# Tuning a nanobody against a clostridial amidohydrolase

The target is a nicotinamide-nucleotide amidohydrolase family protein from Clostridium sp.

Target sequence: MEKINKICNILIKKNLSIAAAESLTGGMISSEIVSIPGVSSIFKEGIVAYSKDAKINRLNIPRDVIEKFSDVSHQVAELMANNVAKISGARIGISTTGNAGPAGDPVGLVYIGISIDGISYIKELNLNGSRQEIRQETVNILFDTLYKKIKEI

Starting nanobody, numbered sequentially along the chain: QVQLVESGGGSVQPGESLRLSCQASGRLADFIAVAWYRQAPGKQRELVARIWDFGSEFYGDSAWGRFTISRDNTRNTVYLQMTSLNVEDTAVYYCNGYRRPGPNSGKFNEYWGRGTQVTVSS

Co-folded model of the target and the binder:
């Protein structure tokens, strides 16, 4: 909560527009962002692309990329972040995709992506816990990472 | 048979620039993605930059703001323009590509070049 306030204040002050493409987090990231007053100036779009077809049709991710790499991959997280930014006209795109469980191989494998002006940063996570704990920890780590990256701009 | 061949490596001093080339022996247009990786002695191989056939670009932390990847399908070549080089950029640089299968192939193939050495030293 305190971290998201700092993030949104930096985004507003630096006029850094942002969009989110969420899979396993199901809108939790977008929900945290919109909880901060004044973000309508910088938050362009949140897309919950939970199925492979949604990633293909809504985020313009090629079907053969998903088939080759899986939708839980460095490559798909990279494209989700980059493409949501391009689609929305945002300077920053963020993405989450992974296996929150109880199904998935392996459970806890998560990729988060951050694209800034077409330059992407991807992080692989290997998380433990229940489905909700994995989803929440993904959100926490994405915001920690985003905070560090936007301070460097 | 399709190959990726790197060139343009060499020795430079800190602060100088270097342009690497990755030439595809087949049609570069058949590759959905081409990337540059590097591996310094004793380090894990790291992704430096990637370019997709639809124009999207990725840059790793080490390349951010200093390197530019580009793709020229008419010359069957992907370039990595490196500027403001420092000693930490010393590594073997590898070209990597993912080629879409042909009409009757069904296989999505990964290709690696043999690498080109970049050395940055005073």
């Amino acid at each position: 909560m305190e971290k998201i306030n700092k993030i949104c204040n930096i985004l507003i002050k630096k006029n850094l527009s942002i969009a989110a493409a969420e899979s396993l987090t199901g809108g939790m990231i977008s929900s945290e962002i919109v909880s901060i007053p004044g973000v309508s100036s910088i938050f362009k779009e949140g897309i919950v692309a939970y199925s492979k077809d949604a990633k293909i049709n809504r985020l313009n991710i090629p079907r053969d990329v998903i088939e080759k790499f899986s939708d839980v991959s460095h490559q798909v997280a990279e494209l989700m972040a980059n493409n949501v930014a391009k689609i929305s006209g945002a300077r920053i795109g963020i993405s989450t995709t992974g296996n929150a469980g109880p199904a998935g191989d392996p459970v806890g494998l998560v990729y988060i992506g951050i694209s800034i002006d077409g330059i992407s940063y991807i992080k692989e996570l290997n998380l433990n816990g229940s489905r909700q704990e994995i989803r929440q920890e993904t959100v926490n780590i994405l915001f920690d990472t985003l905070y560090k990256k936007i301070k460097e701009i | 048979q399709v190959q990726l061949v790197e060139s343009g490596g060499g020795s430079v001093q800190p602060g100088e620039s270097l342009r690497l080339s990755c030439q595809a022996s087949g049609r570069l247009a058949d590759f959905i993605a081409v990337a540059w990786y590097r591996q310094a002695p004793g380090k894990q191989r790291e992704l430096v930059a990637r370019i997709w056939d639809f124009g999207s670009e990725f840059y790793g932390d080490s390349a951010w703001g200093r390197f530019t990847i580009s793709r020229d399908n008419t010359r069957n070549t992907v370039y990595l323009q490196m500027t403001s080089l420092n000693v930490e950029d010393t590594a073997v640089y590898y070209c990597n590509g993912y080629r879409r299968p042909g009409p009757n192939s069904g296989k999505f193939n990964e290709y690696w070049g043999r690498g080109t050495q970049v050395t940055v030293s005073s």

The structures and binding effects described here may be plausible, but they are computed predictions, not measurements.

## 1. F108V

What does F108V, in CDR3, do to binding? It leaves predicted binding about the same. Phenylalanine rests against the target's K68 and makes a backbone hydrogen bond with it, whereas valine meets the target's D64. Contacts elsewhere both form and break, perhaps cancelling out. The starting nanobody remains the working design.

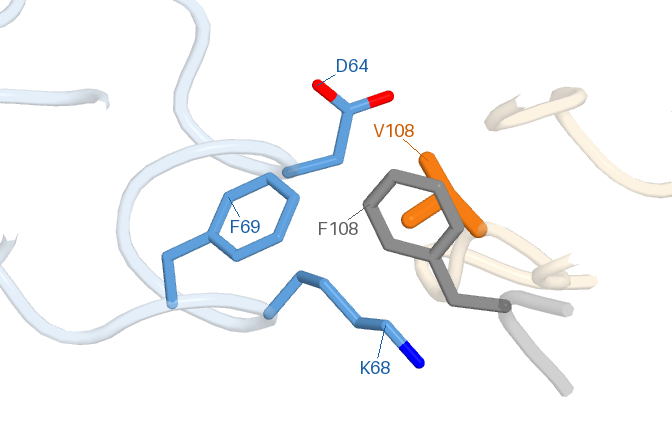
F108V beside target D64, K68 and F69, with the old side chain gray, the new one orange and target residues blue. Each close-up shows one of several predicted models, with close polar atoms joined by dashes; some don't hold up in repeat predictions, and the text doesn't count them.

## 2. W52R

Weaker or stronger: the binder with W52R? Far weaker, by prediction. This CDR2 tryptophan lies against the target's V65, Q75 and L79 and hydrogen-bonds to its E78. The arginine variant cannot be placed reliably, probably because a flexible, charged chain replaces a broad ring on a partly hydrophobic surface.

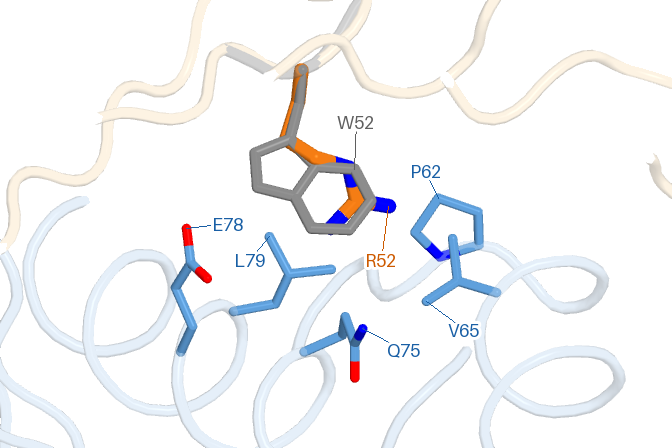
W52R, overlaid on the earlier design's pose, with target V65, Q75, E78 and L79.

## 3. F54I

What is the binding consequence of F54I, in CDR2? Enhanced binding is predicted. Phenylalanine leans on the target's P62 and L79; isoleucine gives up that packing and gains a backbone hydrogen bond with the target's K86.

Nearby, the binder's E57 now pairs its backbone with target G118 and S120, although binder S56 and F58 lose some contacts. The smaller side chain may let the loop settle against the target's strand. F54I joins the working design.

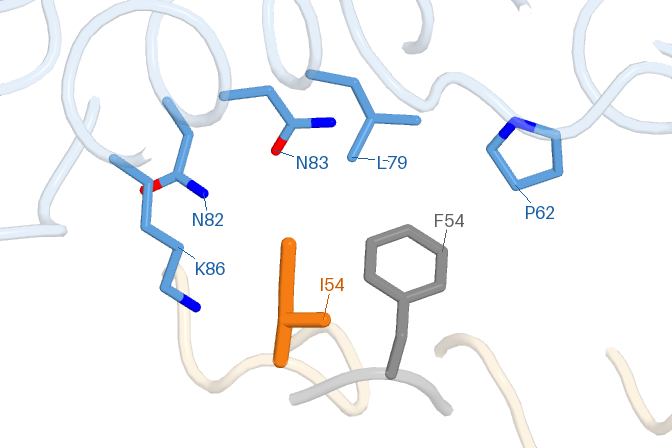
F54I with target P62, L79, N82, N83 and K86.

## 4. E57T

What does E57T do to binding? It impairs predicted binding. Both residues make the same backbone hydrogen bonds from CDR2 to the target's G118 and S120, so the contacts do not explain the loss.

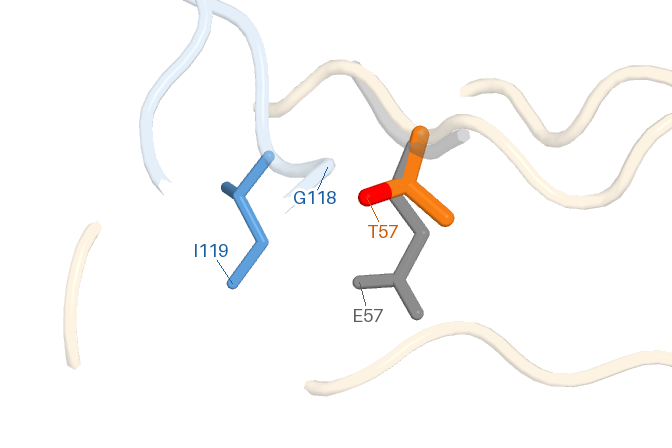
E57T beside target G118 and I119.

## 5. S56R

Is the binder weaker or stronger with S56R? Far weaker, in the prediction. This small CDR2 serine sits against the target's N82, and the arginine variant has no dependable placement. A long, positive side chain may crowd the site or be repelled by the target's nearby K86.

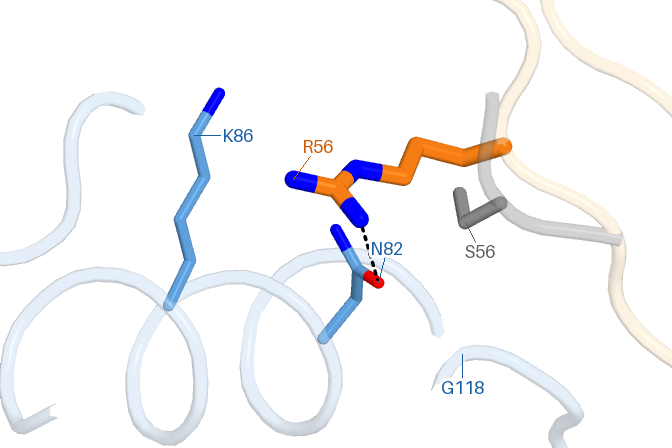
S56R with target N82, K86 and G118.

## 6. S56N

What does S56N mean for binding? A large predicted gain. Like serine, asparagine rests against the target's N82, so no new contact accounts for the change. Its neutral amide may simply fit this polar spot more closely. The working design now carries F54I and S56N.

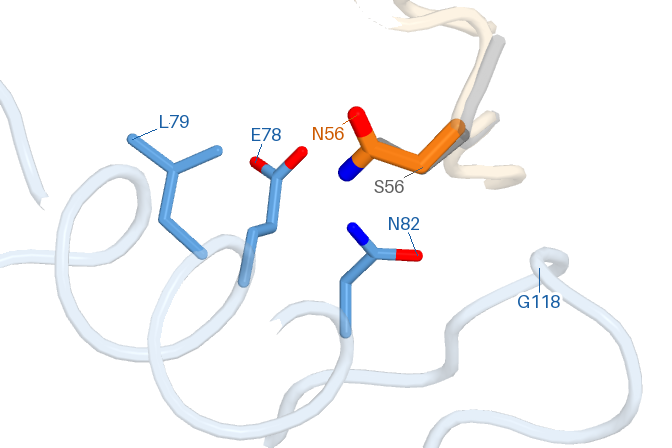
S56N with target E78, L79, N82 and G118.

## 7. I54V

How does I54V affect binding? It is predicted to impair it. Isoleucine brushes the target's L79, N82, N83 and K86, while valine, one carbon smaller, grazes only K86. The binder's W52 also loses contact with target V65. Even light contacts here may help seat the loop.

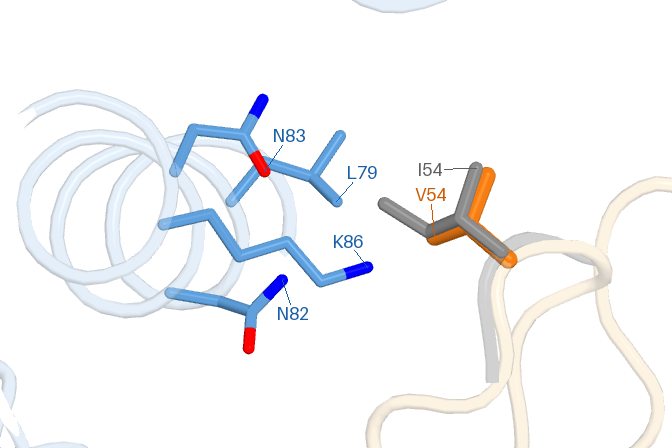
I54V beside target L79, N82, N83 and K86.

## 8. R50V

Weaker or stronger: the binder with R50V? Far weaker, as modelled. This CDR2 arginine forms a salt bridge with the target's E78 and a hydrogen bond to its H74. Valine's side chain can make neither, which likely explains why the variant finds no convincing binding position.

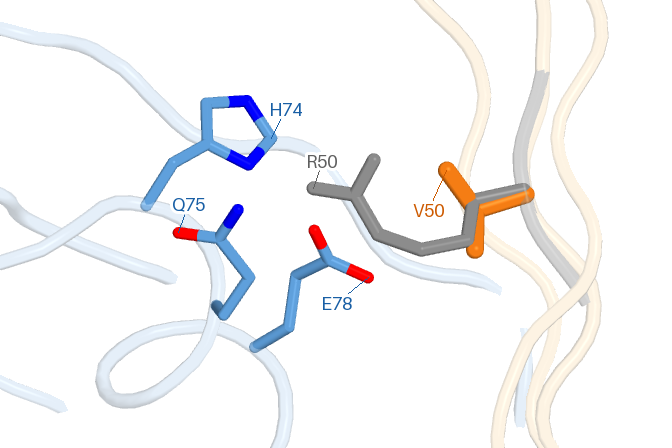
R50V, overlaid on the earlier design's pose, with target H74, Q75 and E78.

## 9. N56D

What is the binding consequence of N56D? Greatly reduced binding is predicted. Asparagine lies against the target's N82, but with aspartate the arrangement of the complex becomes uncertain. The two are similar in size, so the likely cause is the lost amide donor or the new negative charge near target E78.

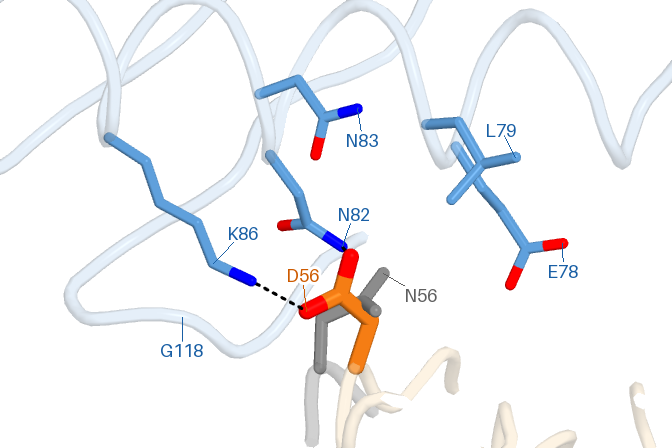
N56D with target E78, N82, K86 and their neighbours.

## 10. F58L

What does F58L do to binding? It severely impairs predicted binding. The CDR2 phenylalanine spans the target's helix, at H74 and E78, and its strand, at I122. The leucine variant cannot be positioned with confidence, suggesting that this gap needs a flat ring.

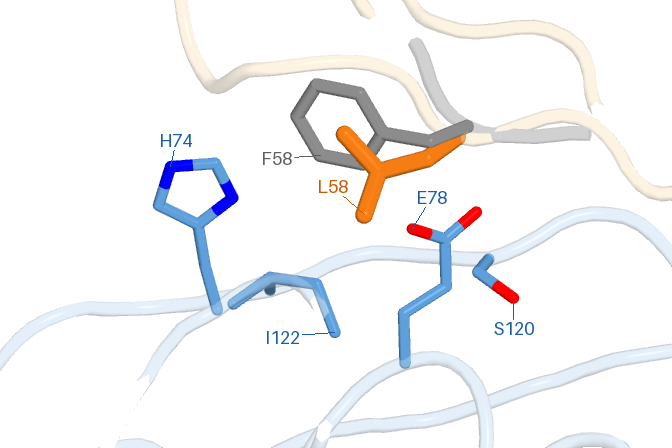
F58L with target H74, E78, S120 and I122.

## 11. E57Y

Does E57Y make binding weaker or stronger? Far weaker, by prediction. The backbone hydrogen bonds to target G118 and S120 survive. Over in CDR3, however, the binder's R100 loses its salt bridge to target D64, and F108 loses contact with target V65. The bulky ring may shift the nanobody, though its own contacts show no cause.

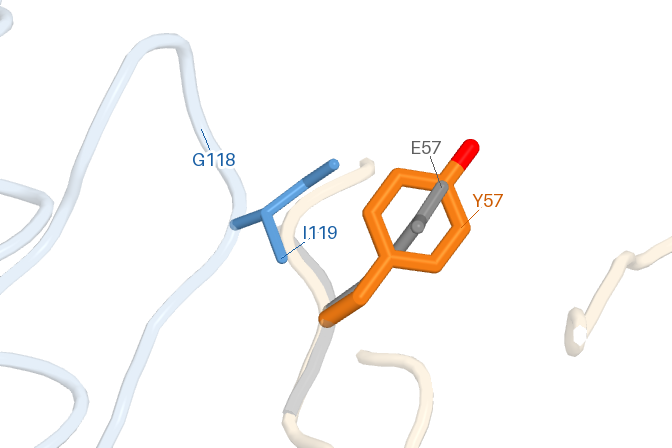
E57Y beside target G118 and I119.

## 12. Y98I

What does Y98I, in CDR3, mean for binding? A large predicted loss. Tyrosine lies against the target's K68 and F69, whereas isoleucine reaches only F69. New contacts elsewhere, including a backbone hydrogen bond between binder Y59 and target S120, apparently cannot make up for the ring's reach.

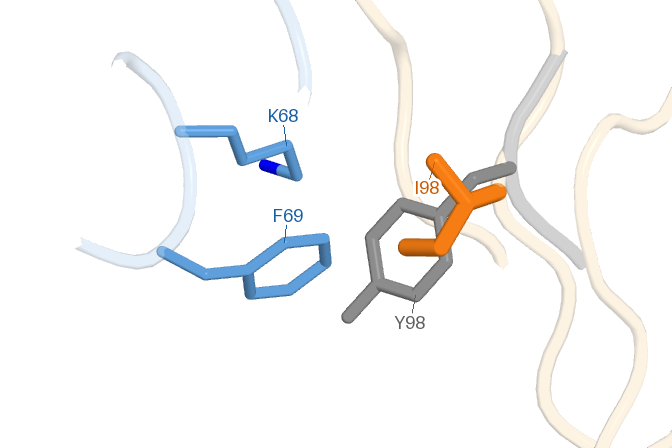
Y98I with target K68 and F69.

## 13. F108L

How does F108L affect binding? It enhances predicted binding. In the working design, phenylalanine touches the target's D64, V65 and K68, and leucine keeps them all. The binder's R50 also gains contact with target Q75, and its N56 with target G118, so leucine may allow a closer overall fit. F108L joins F54I and S56N in the working design.

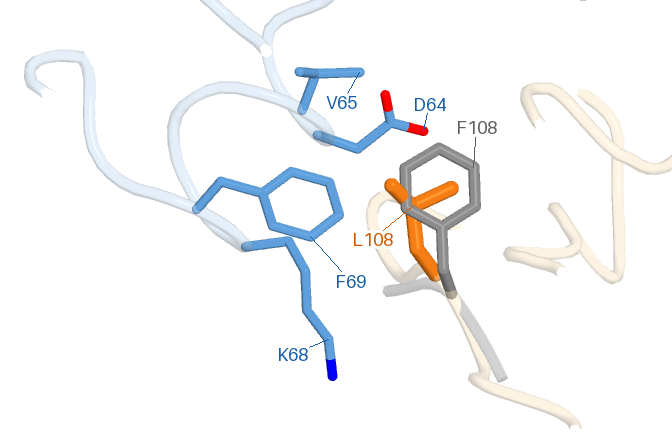
F108L with target D64, V65, K68 and F69.

## 14. L108V

Weaker or stronger: the binder with L108V? Weaker, as modelled. Valine keeps the target's D64 and K68 but seems too short to reach its V65. The binder's R50 also loses contact with target Q75, and its Y98 with target K68.

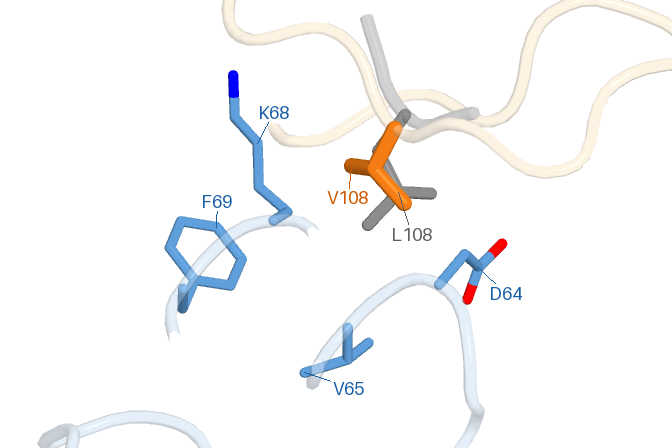
L108V with target D64, V65, K68 and F69.

## 15. F58Y

What is the binding consequence of F58Y? Predicted binding is essentially unaltered. Tyrosine preserves the ring's contacts with target H74, E78 and I122 and adds a hydrogen bond to H74. That bond may only repay the cost of taking the hydroxyl out of water. The working design keeps phenylalanine.

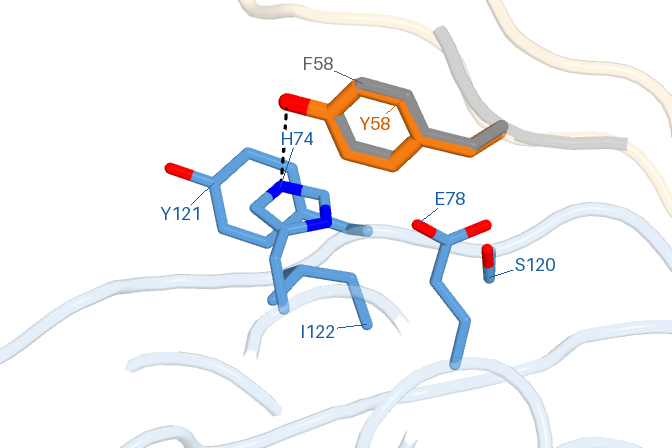
F58Y with target H74, E78, I122 and their neighbours.

## 16. G106R

What does G106R, in CDR3, do to binding? It leaves predicted binding about the same. Glycine skims the target's D64 and E67, and arginine only grazes these and target R63. No salt bridge forms despite the nearby acids, and the substitution is not kept.

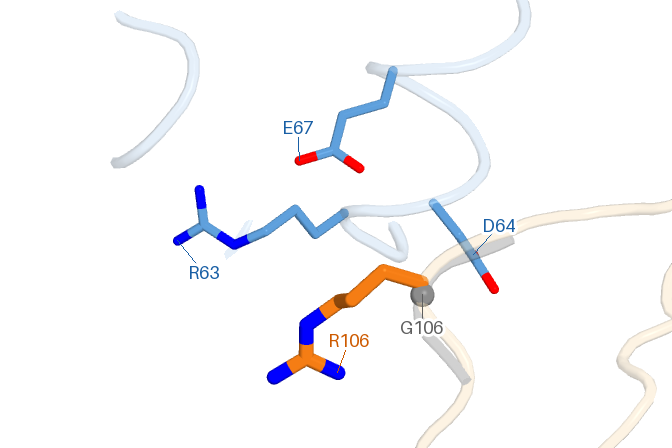
G106R beside target R63, D64 and E67.

## What this target wants from a binder

The best design carries F54I, S56N and F108L. It is predicted to bind far better than the starting nanobody, with a confidently modelled interface.

Final sequence: QVQLVESGGGSVQPGESLRLSCQASGRLADFIAVAWYRQAPGKQRELVARIWDIGNEFYGDSAWGRFTISRDNTRNTVYLQMTSLNVEDTAVYYCNGYRRPGPNSGKLNEYWGRGTQVTVSS

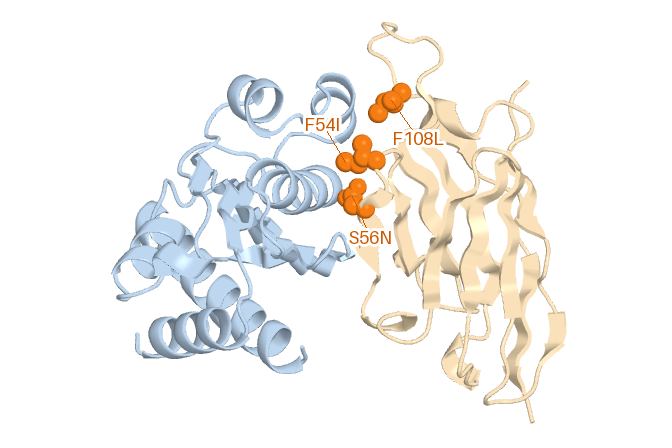
The final complex, with the target pale blue, the binder pale orange and the substituted side chains as orange spheres.

The predictions favor an interface built around the binder's CDR2: arginine at 50 to pair with target E78, tryptophan at 52 to cover target V65, Q75 and L79, and an aromatic ring at 58, either phenylalanine or tyrosine. In CDR3, they favor tyrosine at 98, against target K68 and F69.

Around these anchors, they prefer neutral asparagine at binder position 56 and medium-sized aliphatic side chains at 54 and 108, where isoleucine and leucine respectively outdo both phenylalanine and valine. Position 57 bonds to the target's strand through its backbone, yet glutamate still fares better there than threonine or tyrosine.

The changes to avoid, by these predictions, are removing the arginine at 50, losing the rings at 52, 58 or 98, shortening 54 or 108 to valine, and placing arginine or aspartate at 56.